# Reshaping a nanobody against a bacterial acylphosphatase

The target was a bacterial acylphosphatase, a small enzyme that hydrolyses acyl phosphates. The site in question combined a helical surface with neighbouring beta strands. All structures and binding outcomes described here were predicted by computation, and none came from an experiment.

Target sequence: MQIKDNEGGQGGLLKALHIKVAGRVQGVWFRAGTQKAAQDLDLAGWVRNMPDGAVEIHIQGEKTSVDRLLSWCYHGSCGARVDKVDFNETEVDPLLKGFSIRY

Starting nanobody: QVQLVESGGGLVQAGGSLRLSCTASGRTSGILEVAWFRQAPGKERDRVSAINVLLGPTWYHDSVKGRFTISRDNAKNTVYLQMNSLKPEDTAVYYCAAVVLEPGRRTLEYSYWGQGTQVTVSS

Structure prediction before any mutation:
Amino acid sequence: MQIKDNEGGQGGLLKALHIKVAGRVQGVWFRAGTQKAAQDLDLAGWVRNMPDGAVEIHIQGEKTSVDRLLSWCYHGSCGARVDKVDFNETEVDPLLKGFSIRY
Amino acid sequence: QVQLVESGGGLVQAGGSLRLSCTASGRTSGILEVAWFRQAPGKERDRVSAINVLLGPTWYHDSVKGRFTISRDNAKNTVYLQMNSLKPEDTAVYYCAAVVLEPGRRTLEYSYWGQGTQVTVSS
Repeated sequence: MQIKDNEGGQGGLLKALHIKVAGRVQGVWFRAGTQKAAQDLDLAGWVRNMPDGAVEIHIQGEKTSVDRLLSWCYHGSCGARVDKVDFNETEVDPLLKGFSIRY
Repeated sequence: QVQLVESGGGLVQAGGSLRLSCTASGRTSGILEVAWFRQAPGKERDRVSAINVLLGPTWYHDSVKGRFTISRDNAKNTVYLQMNSLKPEDTAVYYCAAVVLEPGRRTLEYSYWGQGTQVTVSS
């Protein structure tokens, strides 16, 4: 059973997450896969490799699509092995457009 | 608060087929992904296949591509693993596991596991 979101009032439609993905996730096309998934879901944000071997993501957009991107992160790219996905809610950055890979 | 029950394991000759089922009960509305893992004696538990039950994408370990097919029936809260062209190397205990988004959770991981079902492929 899917929990329905009651949408009302200003700004209640948008959600932003900061996500950290740990595992064998660098050098396996994970960032490109994240970008494609975010674009398919019409989400804005960015993804980058972290020095500790993890991948860091900011994602924002419609709540249901954000939750779907989060579920994609645990699925991962073909060559990846995702061990853990940590996430927390953060503020929407209204200046972000599209979804980019950052270095 | 999710329970997973596997079924469909057994003994089969090489080249044969089996279909495993993983049925979820309890608070199933938050399930994001279901995966099959297997563990042979003396080896680590490896992910065999996964399905994102919301979005539909599937994943397969290279050793099973073209032979195994994962699918879902959301109305029955069941995920299937169709295993064809079985090899002795596929012998293992097969587990289903789920990633569930719950209120207050800040981490996604396979946190719910079935008890496992034995698959034995004889030559």

Residues are numbered sequentially along each chain, not by an antibody scheme. Each variant was built on and compared with the template, meaning the best design so far.

## Positions in the three binding loops

The starting nanobody had no reliable placement on the target, so its residues had no assignable contacts. L32I, in CDR1, left the ranking about the same. I32 rested against target S71, but the mutation was not kept.

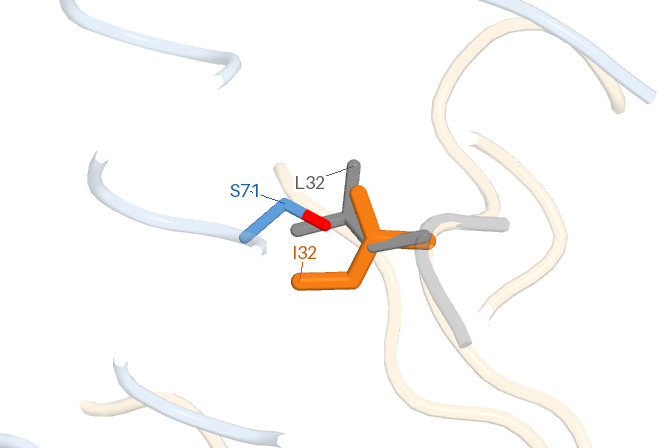
L32I near target S71, with the old side chain gray, the new one orange and target residues blue. Each close-up shows one of several predicted models, with close polar atoms joined by dashes; the discussion ignores those that don't recur across predictions.

L55T put a small polar residue into CDR2. This variant ranked lower and still had no settled placement, leaving no contacts to explain the result.

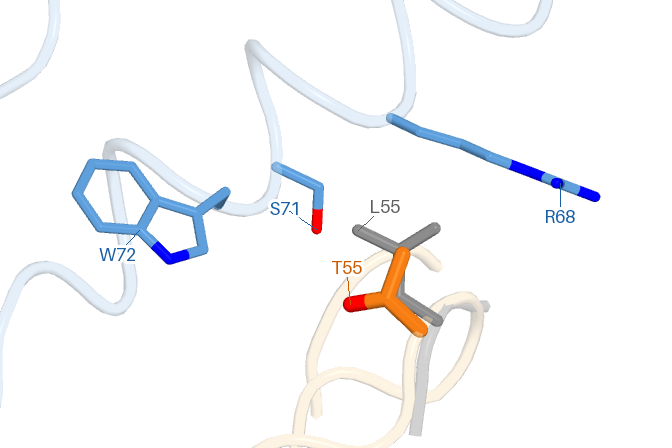
L55T beside target R68, S71 and W72.

In CDR3, V99F replaced a compact side chain with an aromatic ring. Predicted affinity decreased, and the binding geometry remained uncertain.

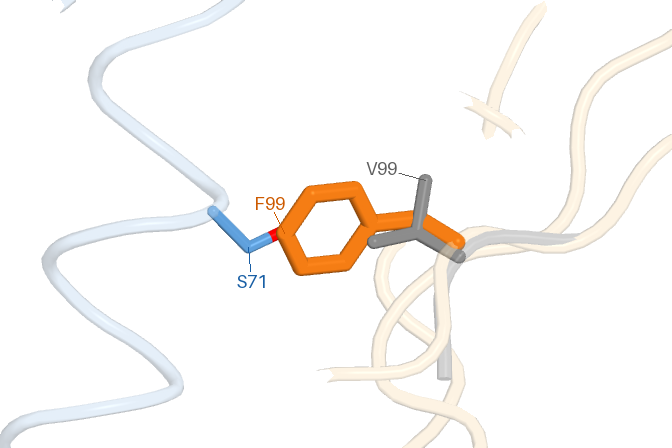
V99F near target S71, with the old binder superimposed on the new pose.

R105V exchanged a long, charged CDR3 residue for a short hydrophobic one. It ranked higher and became the template. The nanobody now had a defined placement, with V105 against target F87, whose ring probably suited a compact nonpolar neighbour.

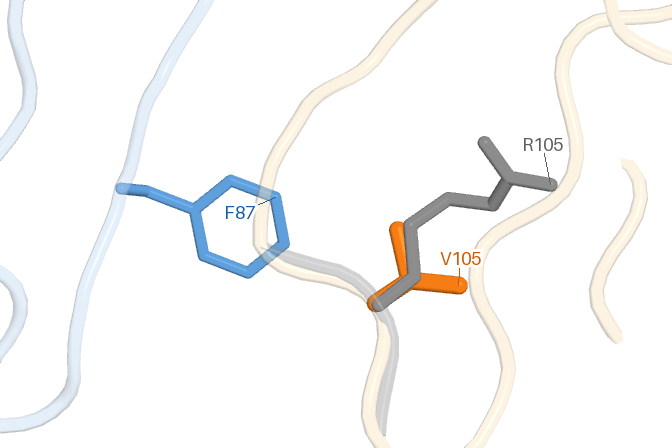
R105V next to target F87.

## CDR1 and CDR2 along the target helix

E33I removed a glutamate that lay against target H75 and hydrogen-bonded to it. Predicted affinity increased greatly, and the mutation was carried forward. I33 contacted target Y74, binder R47 and Y110 gained hydrogen bonds to that tyrosine, and binder W59 met target H75. Burying a charge is costly, so covering an aromatic ring with isoleucine was plausibly worth more than the original hydrogen bond.

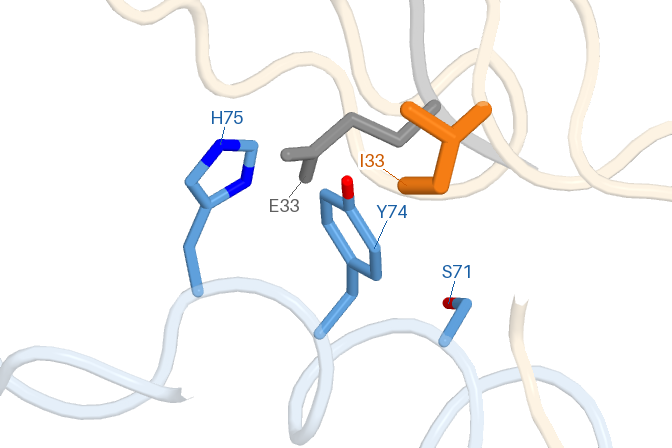
E33I among target S71, Y74 and H75.

L55N replaced a leucine that by now leaned on target R68 and W72. The variant was predicted to bind far worse and could no longer be placed reliably. Together with L55T, this suggested that small polar groups were poor substitutes for nonpolar surface here.

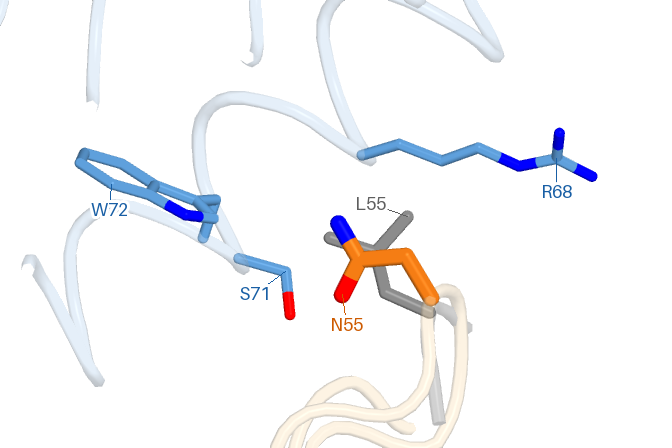
L55N facing target R68, S71 and W72.

L54F/T58Y/E109K altered a leucine that contacted target R68 and hydrogen-bonded to it through the binder backbone, plus two residues without steady contacts. The combination ranked lower. F54 lay against target R68 and S71, Y58 reached target H75, and K109 grazed target Y74. However, binder R47 lost its hydrogen bond to target Y74, while binder L55 and W59 parted from target R68 and H75, respectively. These losses may have outweighed the gains.

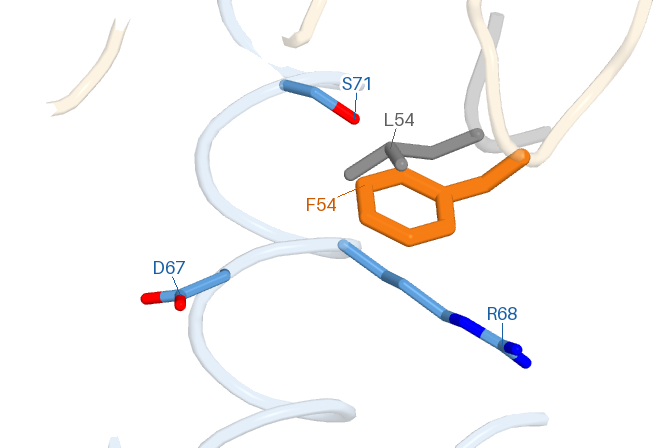
L54F with target D67, R68 and S71.

L54F was then made alone, replacing the same leucine at target R68. Predicted affinity decreased sharply, and no dependable placement remained. The accompanying mutations in the previous variant had apparently cushioned the cost of the larger ring.

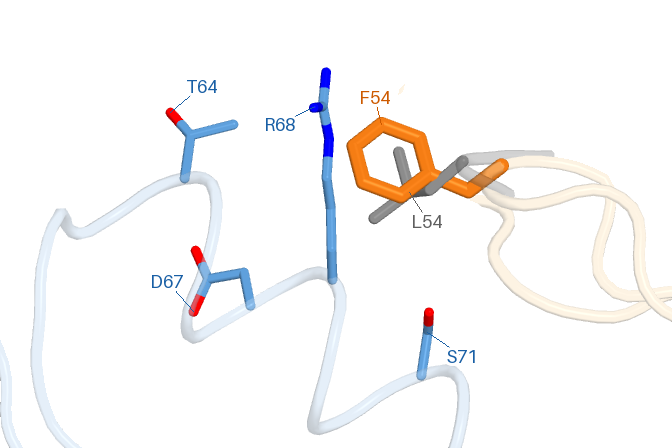
L54F with target T64, D67, R68 and S71.

I33E/N52D/R106T changed all three loops. Binder I33 had covered target Y74, binder N52 had hydrogen-bonded to the side chain and backbone of target S71, and binder R106 had paired backbones with target F87. The variant ranked far lower and lost its defined placement. Restoring E33 probably contributed, given the earlier E33I result, but the three effects could not be separated.

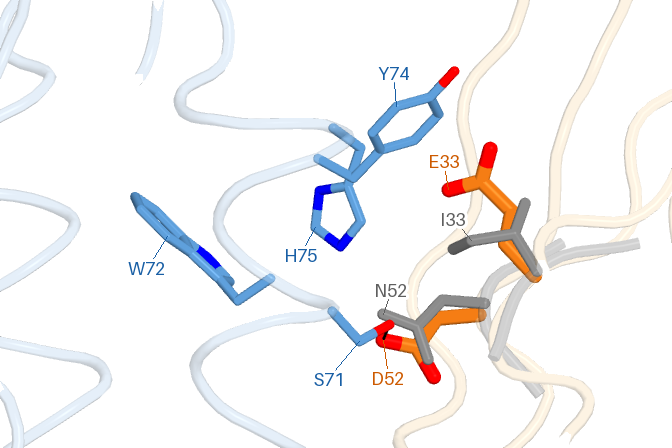
N52D and I33E opposite target S71, W72, Y74 and H75.

L54F/L55F/T58Y put three aromatic residues into CDR2. In the template, both leucines touched target R68, L55 also touched target W72, and T58 had no steady partner. This variant was predicted to bind better and became the template. F54 met target R68 and S71, F55 met target W72, and Y58 met target H75. Binder N52 gained packing and a hydrogen bond with that histidine, although binder W59 left it, and binder R47 and Y110 lost their hydrogen bonds to target Y74.

Since L54F had ranked lower in two other settings, the rings probably depended on one another. F55 against the target tryptophan was a plausible contributor, but it was never tested alone.

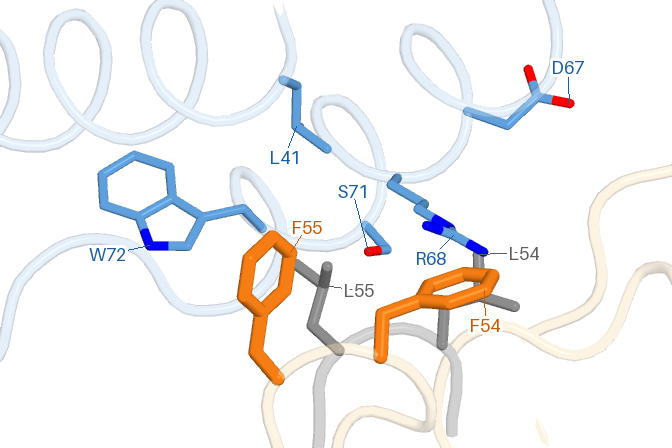
L55F and L54F beside target L41, D67, R68, S71 and W72.

## CDR3 between helix and strand

E109K reversed the charge of a residue that only brushed target Y74. Predicted affinity was essentially unchanged, and the template kept E109. The lysine was equally peripheral, which probably explained why either charge was tolerated.

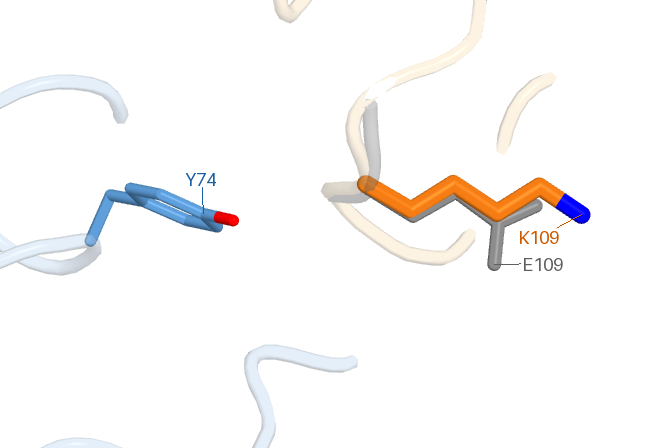
E109K near target Y74.

L108K changed the adjacent residue, which nestled among target L70, Y74, V85 and F87 and shared a backbone hydrogen bond with V85. The variant ranked far lower, with no reliable placement. This hydrophobic patch likely offered nothing to compensate for stripping water from a lysine's charge.

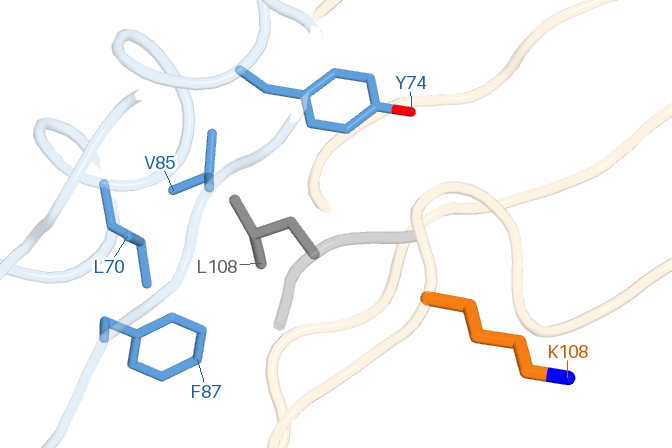
L108K among target L70, Y74, V85 and F87, with the variant superimposed on the earlier design's pose.

L101F enlarged a leucine that touched target D67, L70 and F87. A large decrease in predicted affinity followed. F101 still met target D67 and F87 and now reached K15, but it lost L70. The rigid ring may have been unable to sit where leucine did, suggesting that shape mattered as well as hydrophobicity.

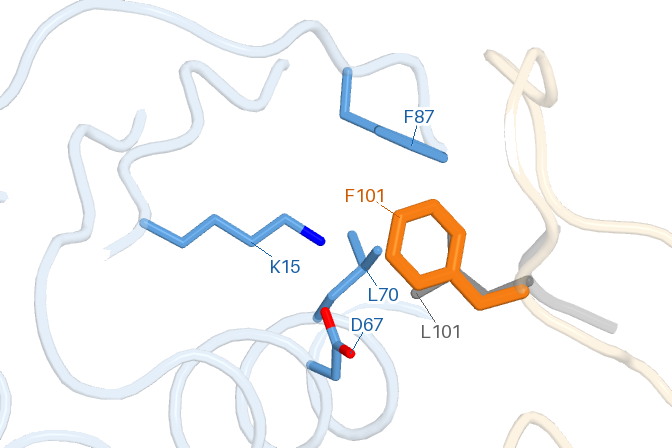
L101F with target K15, D67, L70 and F87.

N52S/L101Y/R106G changed that leucine again, along with the asparagine bonded to target S71 and H75 and the arginine whose backbone paired with target F87. It was predicted to bind far worse, and its placement became uncertain. An aromatic residue at 101 was already suspect, but shortened hydrogen-bonding reach at 52 or a more flexible backbone at 106 could also have contributed.

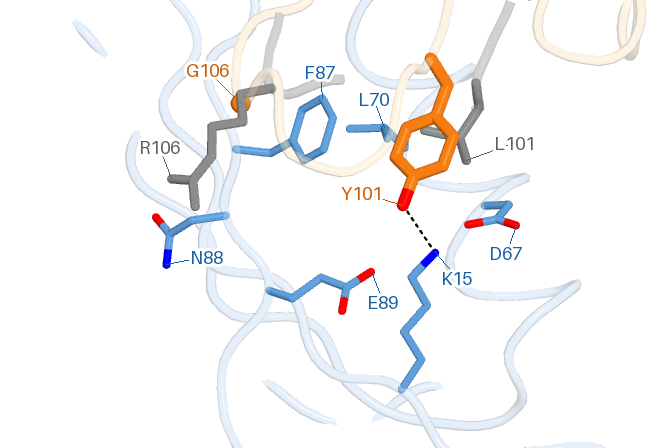
L101Y and R106G near target K15, D67, L70, F87, N88 and E89.

## Around target S71, Y74 and H75

N52Y, made alone, replaced the asparagine that bridged target S71 and H75. Predicted affinity fell steeply, and the nanobody had no clear position. Tyrosine was probably too bulky to reproduce the small amide's hydrogen bonds.

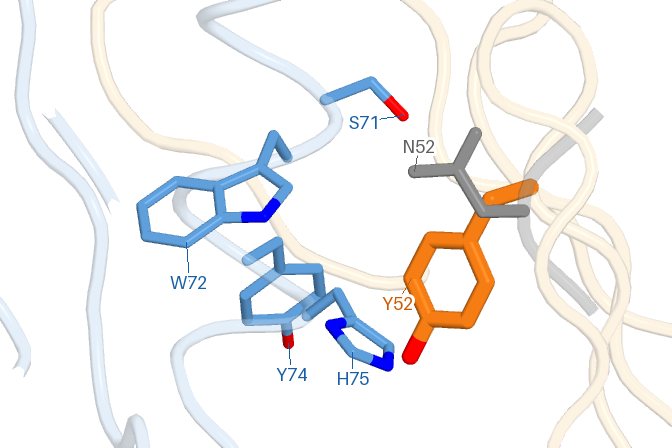
N52Y facing target S71, W72, Y74 and H75.

I33L/V99I/Y110T altered three binder residues that all lay against target Y74. The variant ranked lower. L33 and I99 kept that contact, whereas T110 had no steady partner. Elsewhere, binder F54 traded target S71 for L41, and binder F55 reached target A37. Binder T107 gave up target K84 and D86 for a hydrogen bond to the backbone of target V85. Reduced cover on target Y74 or this wider shift may have been responsible, though no single mutation could be blamed.

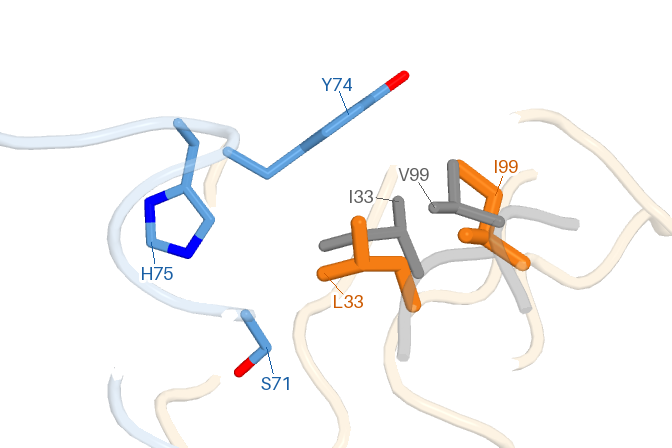
I33L and V99I beside target S71, Y74 and H75.

## The interface as a whole

The best design carried E33I/L54F/L55F/T58Y/R105V. It ranked far higher than the starting nanobody, and its interface was predicted with confidence.

Final nanobody: QVQLVESGGGLVQAGGSLRLSCTASGRTSGILIVAWFRQAPGKERDRVSAINVFFGPYWYHDSVKGRFTISRDNAKNTVYLQMNSLKPEDTAVYYCAAVVLEPGVRTLEYSYWGQGTQVTVSS

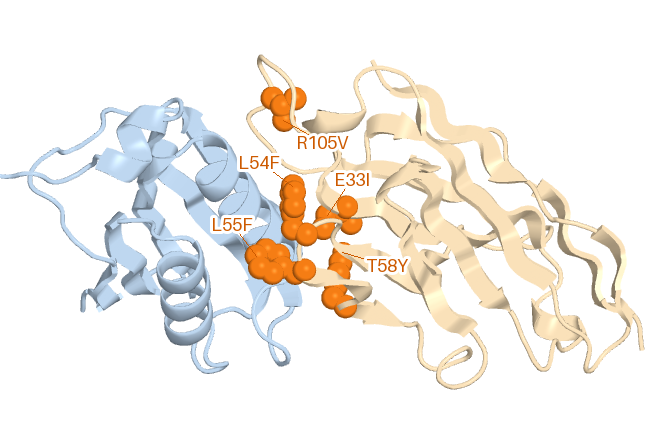
The final complex, with the target pale blue, the binder pale orange and side chains that differ from the start as orange spheres.

The predictions favored a binder that covered the target's nonpolar patch of L70, Y74, V85 and F87 with well-fitting hydrophobic side chains. On the binder, this meant leucines at 101 and 108, valine at 105, and I33, V99 and Y110 around the target tyrosine. Backbone hydrogen bonds from binder R106 and L108 held CDR3 along the target strand, while binder T107 bonded to target D86.

Along the helix, the predictions favored a small amide, binder N52, bridging target S71 and H75. The binder aromatics F54, F55 and Y58 were favored as a set against target R68, S71, W72 and H75. They disfavored glutamate at binder position 33, lysine at 108, small polar residues at 55, aromatic rings at 52, 99 or 101, and phenylalanine at 54 on its own. Either charge was tolerated at 109, on the rim of the interface.